A tyrosine on a loop of the target, an L,D-TPase catalytic domain-containing protein from Verrucomicrobiota, sits at the center of the binding site. Two helices of a 94-residue minibinder gather around its ring.

Target sequence: MFDIRYRFLGAVLLAGWLGACAPQGDSPHSRISVYSTAYLTDDNQVVYAVNSGARPKPTPKPSQEWTWTGDGVLGAPSVTIDLGSQTATFFKGNQPVGKSPVSTGREGFGTPTGSFKITQKNKNHVSNLYGDFVDGEGNVVKANVALGRDKCPAGARFRGAPMPYFMRIHGAVGMHAGYLPGYPASHGCIRMPRGAAQRFFENAPVGTTVRVVH

Starting binder sequence: MLSEKEKAEKFKEIHSDLDEIIYAIYELLEKPKSKEEYEKLLKELLEKIEEVYKKYPKDIAEVAIRIIIRNLKYEQTKESEKLAEIVKKKFGVK

This is the structural model for those sequences.
């Protein structure tokens, strides 16, 4: 029983200076009313609060599985993230060799578009911005907090969220392993299935181009 | 039915619970381990999922269980597929 290593990885900030997965922007127009009331229905549809005057809008259903055919393939690595389809594609040269569903930034916490490079990698990354406040026994006092916005209660400490196979692309945004709820749900980071994140991590050195497109 | 504010607060909590559960899944499926260690971790994982199911209103809890099942299937192993079926059967969701 060593799930403790994930809970205590907040003390192991191997990057030393950051591990945030999302922009710090707390845009008032989107962070509480729209996104906080969204949830996934039985048929994988996102439901929003209806008394905002908008009818519920389903999001496109992302790919159900990841694939990798890149072993032994030559060519410079690159990654394309398609925000519309919620899909990442890994290339070696011009050949697509990996495909993965992703969950990117939710409304108001958008994953930036553009051409970026992987600037940092950490297999056992722990966020220094997002996590929980825990007491001295490790019990969660307040969940899903952001440092710099939420104040740590007296007698509690910050415990950063684990971000396995972290690959930083821009500011606080990176790719990493995490759960995928079936819609864009992060604070800007690109969450991937663990197997896909591992394959991308193993095949994308620092300097690999990552393109984020609509 | 939950108010808009109550749903917003539950969504903040449920993300932390889902993070903890996904990392418990990673630990359970990480190799190698003994049969006894595997069974202990499996019991702990199922208890965590049961706590989430009981903690939230039924409609939100069922969404959380479906997210867990989806993410078990993303592991793409026979072990994770069997675990997904166990979770589906135990909690009565698709």
């Amino acid at each position: 029983m060593f799930d403790i290593r994930y809970r205590f990885l907040g003390a192991v900030l191997l990057a030393g200076w950051l591990g945030a997965c999302a922009p710090q922007g707390d845009s008032p127009h989107s962070r509480i009313s729209v996104y906080s009331t969204a949830y996934l229905t039985d048929d994988n549809q996102v439901v929003y609060a209806v008394n905002s005057g908008a009818r519920p809008k389903p999001t496109p259903k992302p790919s159900q599985e990841w694939t990798w055919t890149g072993d032994g393939v030559l060519g410079a690595p690159s990654v394309t993230i398609d925000l519309g389809s919620q899909t990442a594609t890994f290339f070696k040269g011009n050949q697509p060799v990996g495909k993965s569903p992703v969950s990117t930034g939710r409304e108001g916490f958008g994953t930036p578009t553009g051409s970026f490079k992987i600037t940092q990698k950490n297999k056992n990354h722990v966020s220094n911005l997002y996590g929980d406040f825990v007491d001295g026994e490790g019990n969660v006092v307040k969940a899903n907090v952001a440092l710099g916005r939420d104040k740590c209660p007296a007698g509690a400490r910050f415990r950063g969220a684990p971000m396995p196979y972290f690959m930083r692309i821009h500011g606080a945004v990176g790719m990493h392993a995490g759960y995928l709820p079936g819609y864009p749900a992060s604070h800007g980071c690109i969450r991937m299935p663990r197997g896909a994140a591992q394959r991308f991590f193993e095949n994308a050195p620092v300097g690999t181009t990552v393109r984020v497109v609509h | 039915m939950l108010s808009e504010k109550e749903k917003a607060e539950k969504f903040k909590e449920i993300h932390s619970d889902l993070d903890e559960i996904i990392y418990a899944i990673y630990e359970l499926l990480e190799k190698p381990k003994s049969k006894e260690e595997y069974e202990k971790l499996l019991k702990e994982l199922l208890e965590k999922i049961e706590e989430v199911y009981k903690k939230y209103p039924k409609d939100i809890a069922e969404v959380a269980i479906r997210i867990i099942i989806r993410n078990l299937k993303y592991e793409q192993t026979k072990e994770s597929e069997k675990l997904a079926e166990i979770v589906k059967k135990k909690f009565g969701v698709k």

The structures described here are computed, and every effect on binding is a judgment drawn from those models rather than a measurement.

The tyrosine is target Y179. In the starting design, binder H15, L18, D19 and I22 meet it from helix 1, and I67 and N71 from helix 3. Farther along the helices, binder Y26 and E75 both reach target R194, while binder Y74 and Q76 lie against the target loop that carries W66. Each new design is made from the best design so far.

## Design 1: L18Q + E75P

Combining L18Q in helix 1 with E75P in helix 3 sharply decreases predicted affinity. Binder L18 originally rests against target Y179, and binder E75 forms a salt bridge with target R194. The variant cannot be placed reliably on the target, so its contacts are unknown.

Either substitution could be responsible. Glutamine brings a polar amide into a hydrophobic contact, while proline removes a negative charge and tends to disrupt a helix. The starting design is retained.

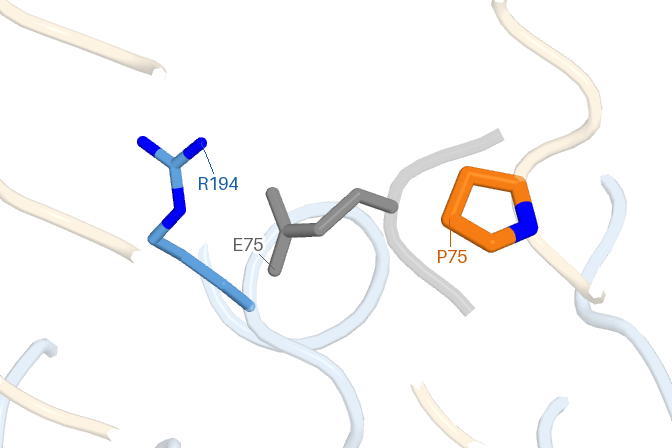
E75P near target R194, with the variant overlaid on the earlier pose, the old side chain in gray, the new one in orange and target residues in blue. Dashes in these pictures mark polar contacts in a single prediction; the text goes by what most predictions agree on, which may be fewer bonds.

## Design 2: Y26D

With Y26D alone, in helix 1, predicted affinity decreases greatly. The binder's tyrosine lies against target A177 and R194 and hydrogen bonds to the backbone of G178. With aspartate, no dependable binding arrangement emerges. A short, charged side chain probably cannot cover the surface that the ring occupies, and it is costly to shield from water. Y26 stays.

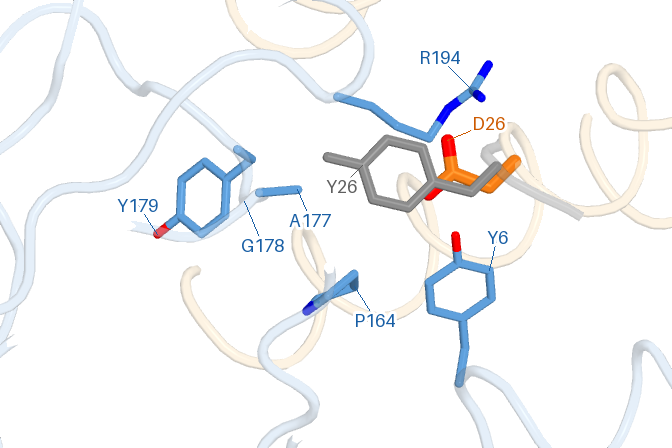
Y26D among target Y6, P164, A177, G178, Y179 and R194.

## Design 3: K12R + H15N

The helix 1 pair K12R + H15N brings a large decrease in predicted affinity. Binder K12 has no consistent partner beforehand, whereas H15 both touches target Y179 and hydrogen bonds to it. The variant's position on the target is uncertain.

H15N is the likelier cause, since asparagine can form hydrogen bonds but has no ring to set against a tyrosine. The substitutions are not tested separately, however, and neither is kept.

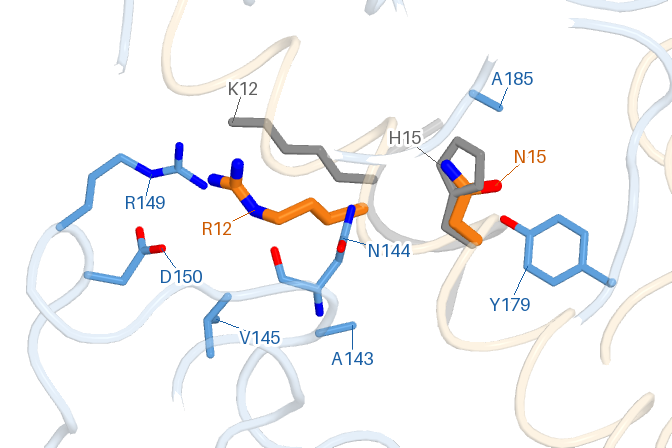
H15N and K12R overlaid on the earlier pose, with target residues including N144, R149, D150 and Y179.

## Design 4: E75D

Predicted affinity decreases steeply with E75D in helix 3. The original glutamate pairs with target R194, and the aspartate variant has no well-defined placement. Both side chains are negative, but aspartate is shorter by a methylene group, which suggests that reach matters as well as charge. Its weaker preference for helices may also contribute. The binder keeps E75.

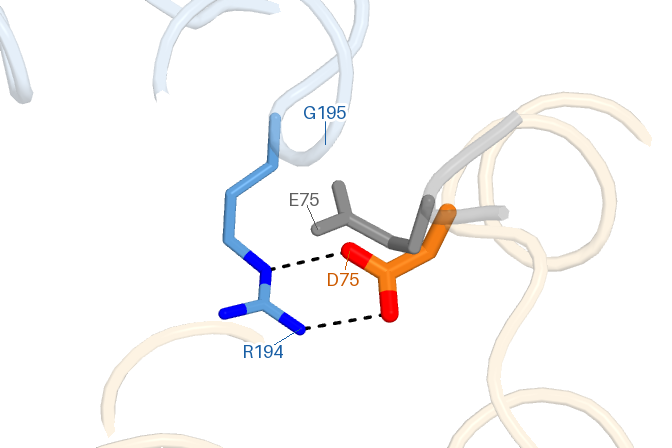
E75D beside target R194 and G195.

## Design 5: E30D + Y74Q

When E30D in a binder loop accompanies Y74Q in helix 3, predicted affinity decreases. Binder Y74 contacts target Q64, E65, P101, L180 and P193 and hydrogen bonds to the backbone of S63. Glutamine keeps Q64, P193 and a main-chain hydrogen bond to target W66, and it bonds to the Q64 backbone, but it gives up the rest.

Binder D30 gains a salt bridge to target R194, where E30 had no regular contact. The binder also shifts, bringing its E4 into a hydrogen bond with target Y39 and its E20 close to both target R159, an attraction, and D132, a repulsion. Lost nonpolar contact at position 74 may outweigh the gains, though so many changes obscure the cause. Both substitutions are dropped.

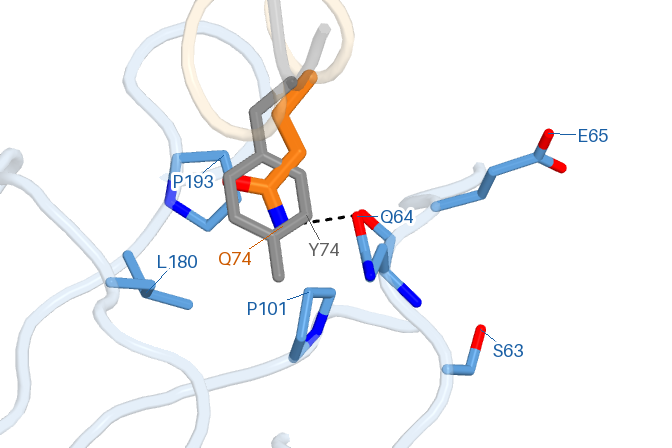
Y74Q with target S63, Q64, E65, P101, L180 and P193.

## Design 6: E20K

E20K reverses a charge on helix 1, and predicted affinity increases. Binder E20 lies against target R7, while the new lysine has no lasting contact and the binder settles into a different position. A positive charge may suit the surroundings better, but the direct contacts do not explain the gain. This becomes the best design so far, and K20 is carried forward.

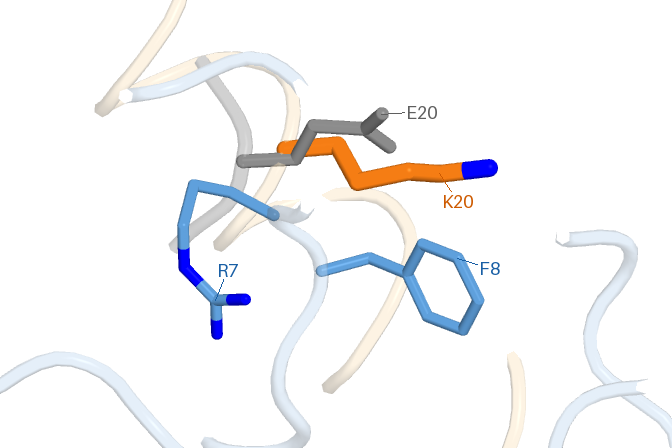
E20K near target R7 and F8.

## Design 7: S16K + Y23H

Predicted affinity is essentially unchanged by S16K + Y23H in helix 1. Binder position 16 trades a hydrogen bond to target D132 for contact with N144. At position 23, histidine does what tyrosine did, hydrogen bonding to the backbone of target P162 and lying against P162 and P164.

As the binder moves, its H15 gains contact with target P181 and a backbone hydrogen bond to Y179, while its I67 loses touch with Y179. One polar ring appears able to replace another at position 23, although opposing effects could be cancelling. The pair is not adopted.

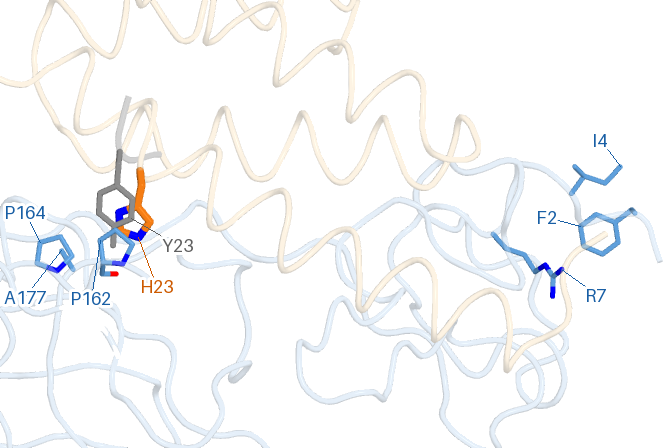
Y23H with target residues including P162, P164 and A177.

## Design 8: Y74L

Y74L in helix 3 increases predicted affinity. In the best design so far, binder Y74 touches target Q64, P101, L180 and P193. Leucine, in a shifted pose, keeps only the P193 contact and the main-chain hydrogen bond to target W66.

A longer list of contacts therefore need not mean a better fit. Leucine is nonpolar, unlike the glutamine tried earlier, and it favors helices. It may suit the target's proline while letting the binder seat more comfortably than tyrosine does. Y74L joins E20K in the best design so far.

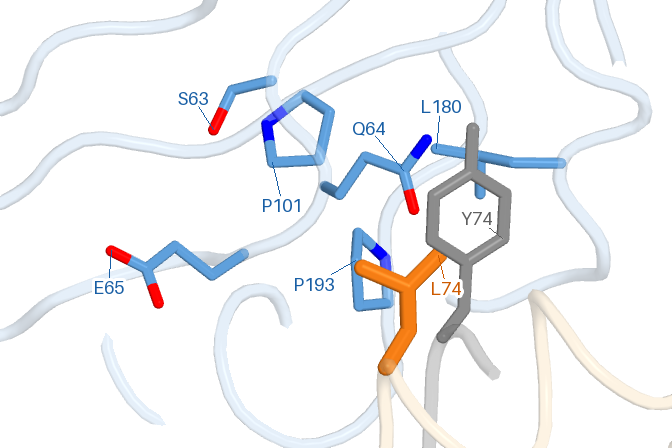
Y74L with target S63, Q64, E65, P101, L180 and P193.

## Design 9: N71M + E75D

A large decrease in predicted affinity follows N71M + E75D in helix 3. Binder N71 sits against target Y179 and L180 and hydrogen bonds to the L180 backbone, while binder E75 contacts target R194. No trustworthy pose is found for the variant.

Methionine cannot reproduce the amide's hydrogen bond. Yet E75D was already very damaging alone in the starting design, so this result says little about methionine itself. Neither substitution is retained.

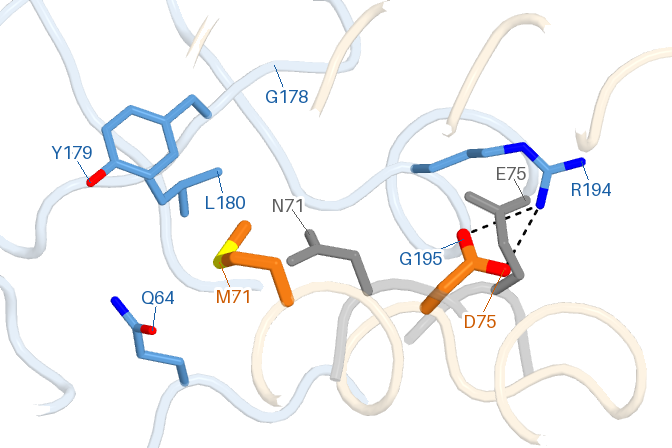
N71M and E75D with target Q64, G178, Y179, L180, R194 and G195.

## Design 10: N71R + E75V

At the same positions, N71R + E75V strongly decreases predicted affinity. The modelled complex is too uncertain to show new contacts. Arginine may be too long for the place that asparagine occupies beside target Y179 and L180, and valine offers target R194 neither a negative charge nor much reach. Their effects cannot be separated, and the best design so far stands.

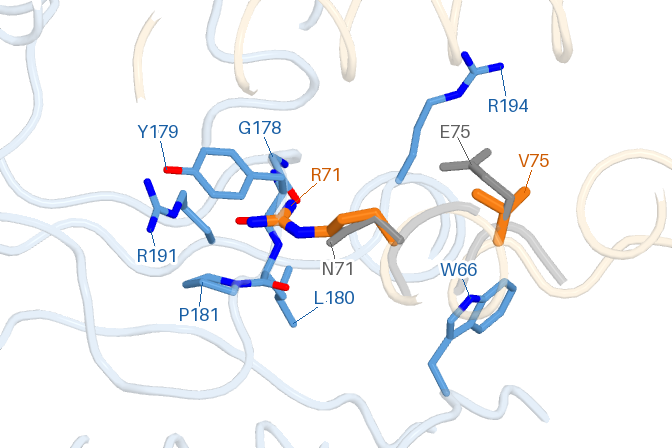
N71R and E75V overlaid on the earlier pose, with target residues including W66, Y179, L180 and R194.

## Design 11: Y23S

Predicted affinity decreases with Y23S in helix 1. Binder Y23 rests on target P162 and hydrogen bonds to its backbone. Serine maintains neither interaction, and the binder shifts. Although serine also has a hydroxyl, it holds that group close to the helix. Together with the histidine of design 7, this suggests that the position needs a ring that both covers the proline and carries a polar group out to it. Y23 remains.

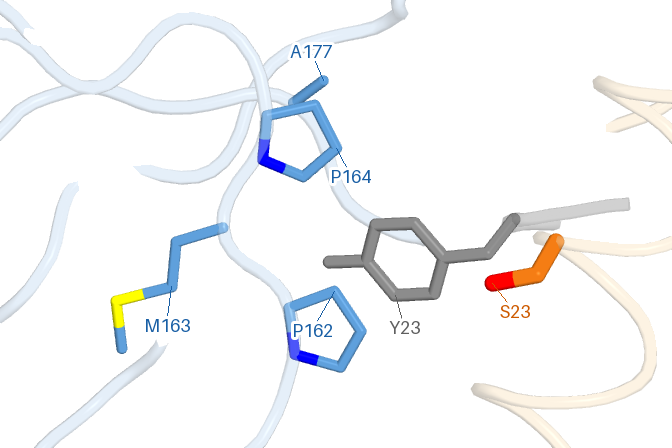
Y23S near target P162, M163, P164 and A177.

## Design 12: N71F

On its own, N71F in helix 3 causes a severe decrease in predicted affinity. Phenylalanine cannot make asparagine's hydrogen bond to the backbone of target L180, and the variant has no convincing placement.

This design isolates binder position 71. Its neighbors, target Y179 and L180, might seem to invite a hydrophobic group, but the site apparently prefers a compact amide that can satisfy the backbone. The results with methionine and arginine are consistent with that reading. N71 is kept.

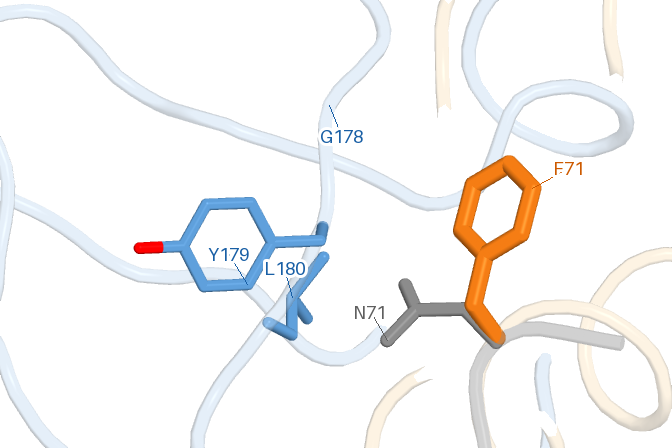
N71F beside target G178, Y179 and L180.

## Design 13: E27D

E27D in helix 1 leaves predicted affinity about the same. Neither side chain engages the target consistently. The same shortening was very costly at binder position 75, probably because that glutamate has a partner to reach. E27D is not carried forward.

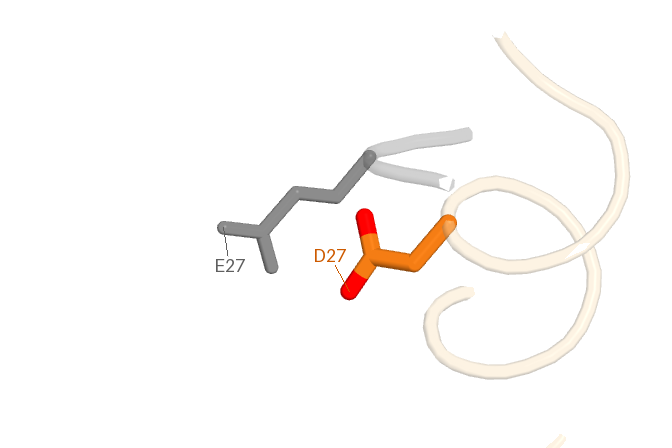
E27D, with no target residue near enough to be drawn.

## Design 14: K12E + Y26W

With K12E + Y26W in helix 1, predicted affinity increases. Binder K12 only grazes target N144, whereas E12 forms a salt bridge with target R106 and a hydrogen bond to H187. Binder W26 preserves the tyrosine's contacts with target P164, A177 and R194, and it lies against G178 in place of hydrogen bonding to it. The pose adjusts, and binder R70 gains a hydrogen bond to the backbone of target S63.

The new charge pair and the broader ring are both plausible contributors, and neither can be credited alone. The hydrogen bond to target G178 appears dispensable in this setting. Both substitutions enter the best design so far.

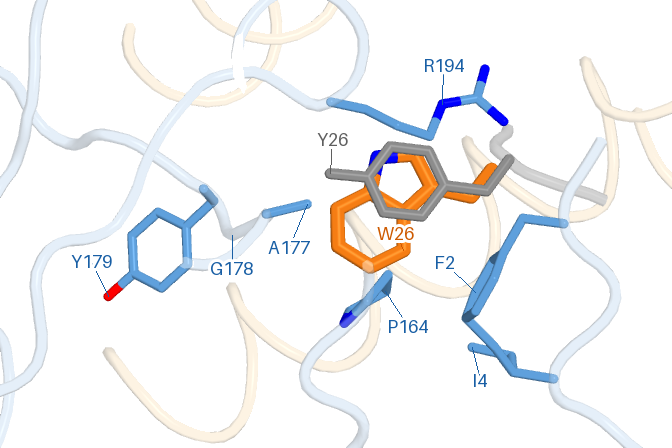
Y26W with target residues including P164, A177, G178, Y179 and R194.

## Design 15: F11L

Predicted affinity holds roughly steady with F11L in helix 1. Binder F11 lies against target R106, while leucine contacts target Y48 instead. The binder shifts, and its H15 no longer packs against target Y179. Position 11 seems to tolerate either hydrophobic side chain, and F11 is retained.

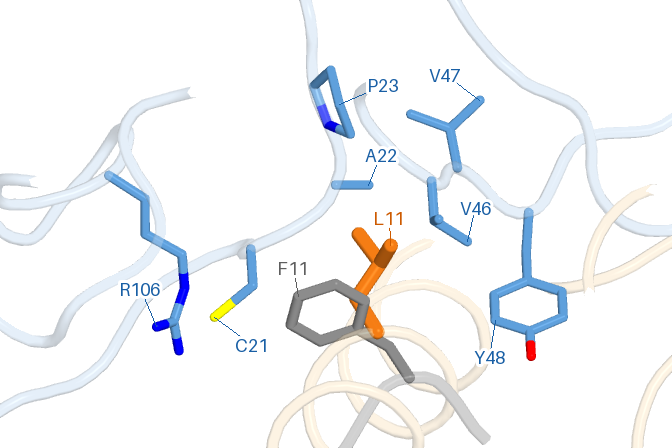
F11L with target residues including V46, V47, Y48 and R106.

## What the target wants from a binder

The best design overall is design 14, which carries K12E + E20K + Y26W + Y74L. Its predicted affinity is far higher than that of the starting design, and its interface is modelled with confidence.

Final binder sequence: MLSEKEKAEKFEEIHSDLDKIIYAIWELLEKPKSKEEYEKLLKELLEKIEEVYKKYPKDIAEVAIRIIIRNLKLEQTKESEKLAEIVKKKFGVK

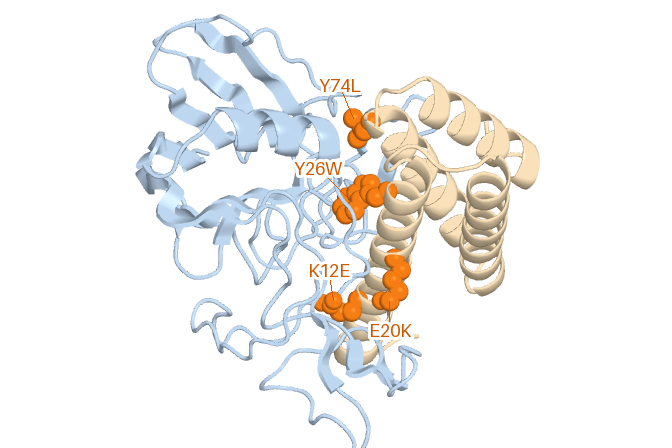
The final complex, with the target in pale blue, the binder in pale orange and the side chains changed by K12E + E20K + Y26W + Y74L as orange spheres.

The predictions favor a binder that surrounds target Y179 with H15, L18, D19, I22 and I67, and that places a compact asparagine at position 71 to bond with the backbone of target L180. Beside target R194, they favor a large aromatic side chain at binder position 26 and the full length of glutamate at 75. A polar ring at binder position 23 suits target P162, and leucine at 74 suits target P193. Complementary charges complete the final model, with binder E12 paired to target R106 and binder K20 to target D132.

The clearest things to avoid, according to the single substitutions, are aspartate at binder position 26 or 75, phenylalanine at 71 and serine at 23. Asparagine at 15, glutamine at 18 or 74, methionine or arginine at 71, and proline or valine at 75 also occur in designs with lower predicted affinity, but only alongside another substitution, so the case against each is less certain.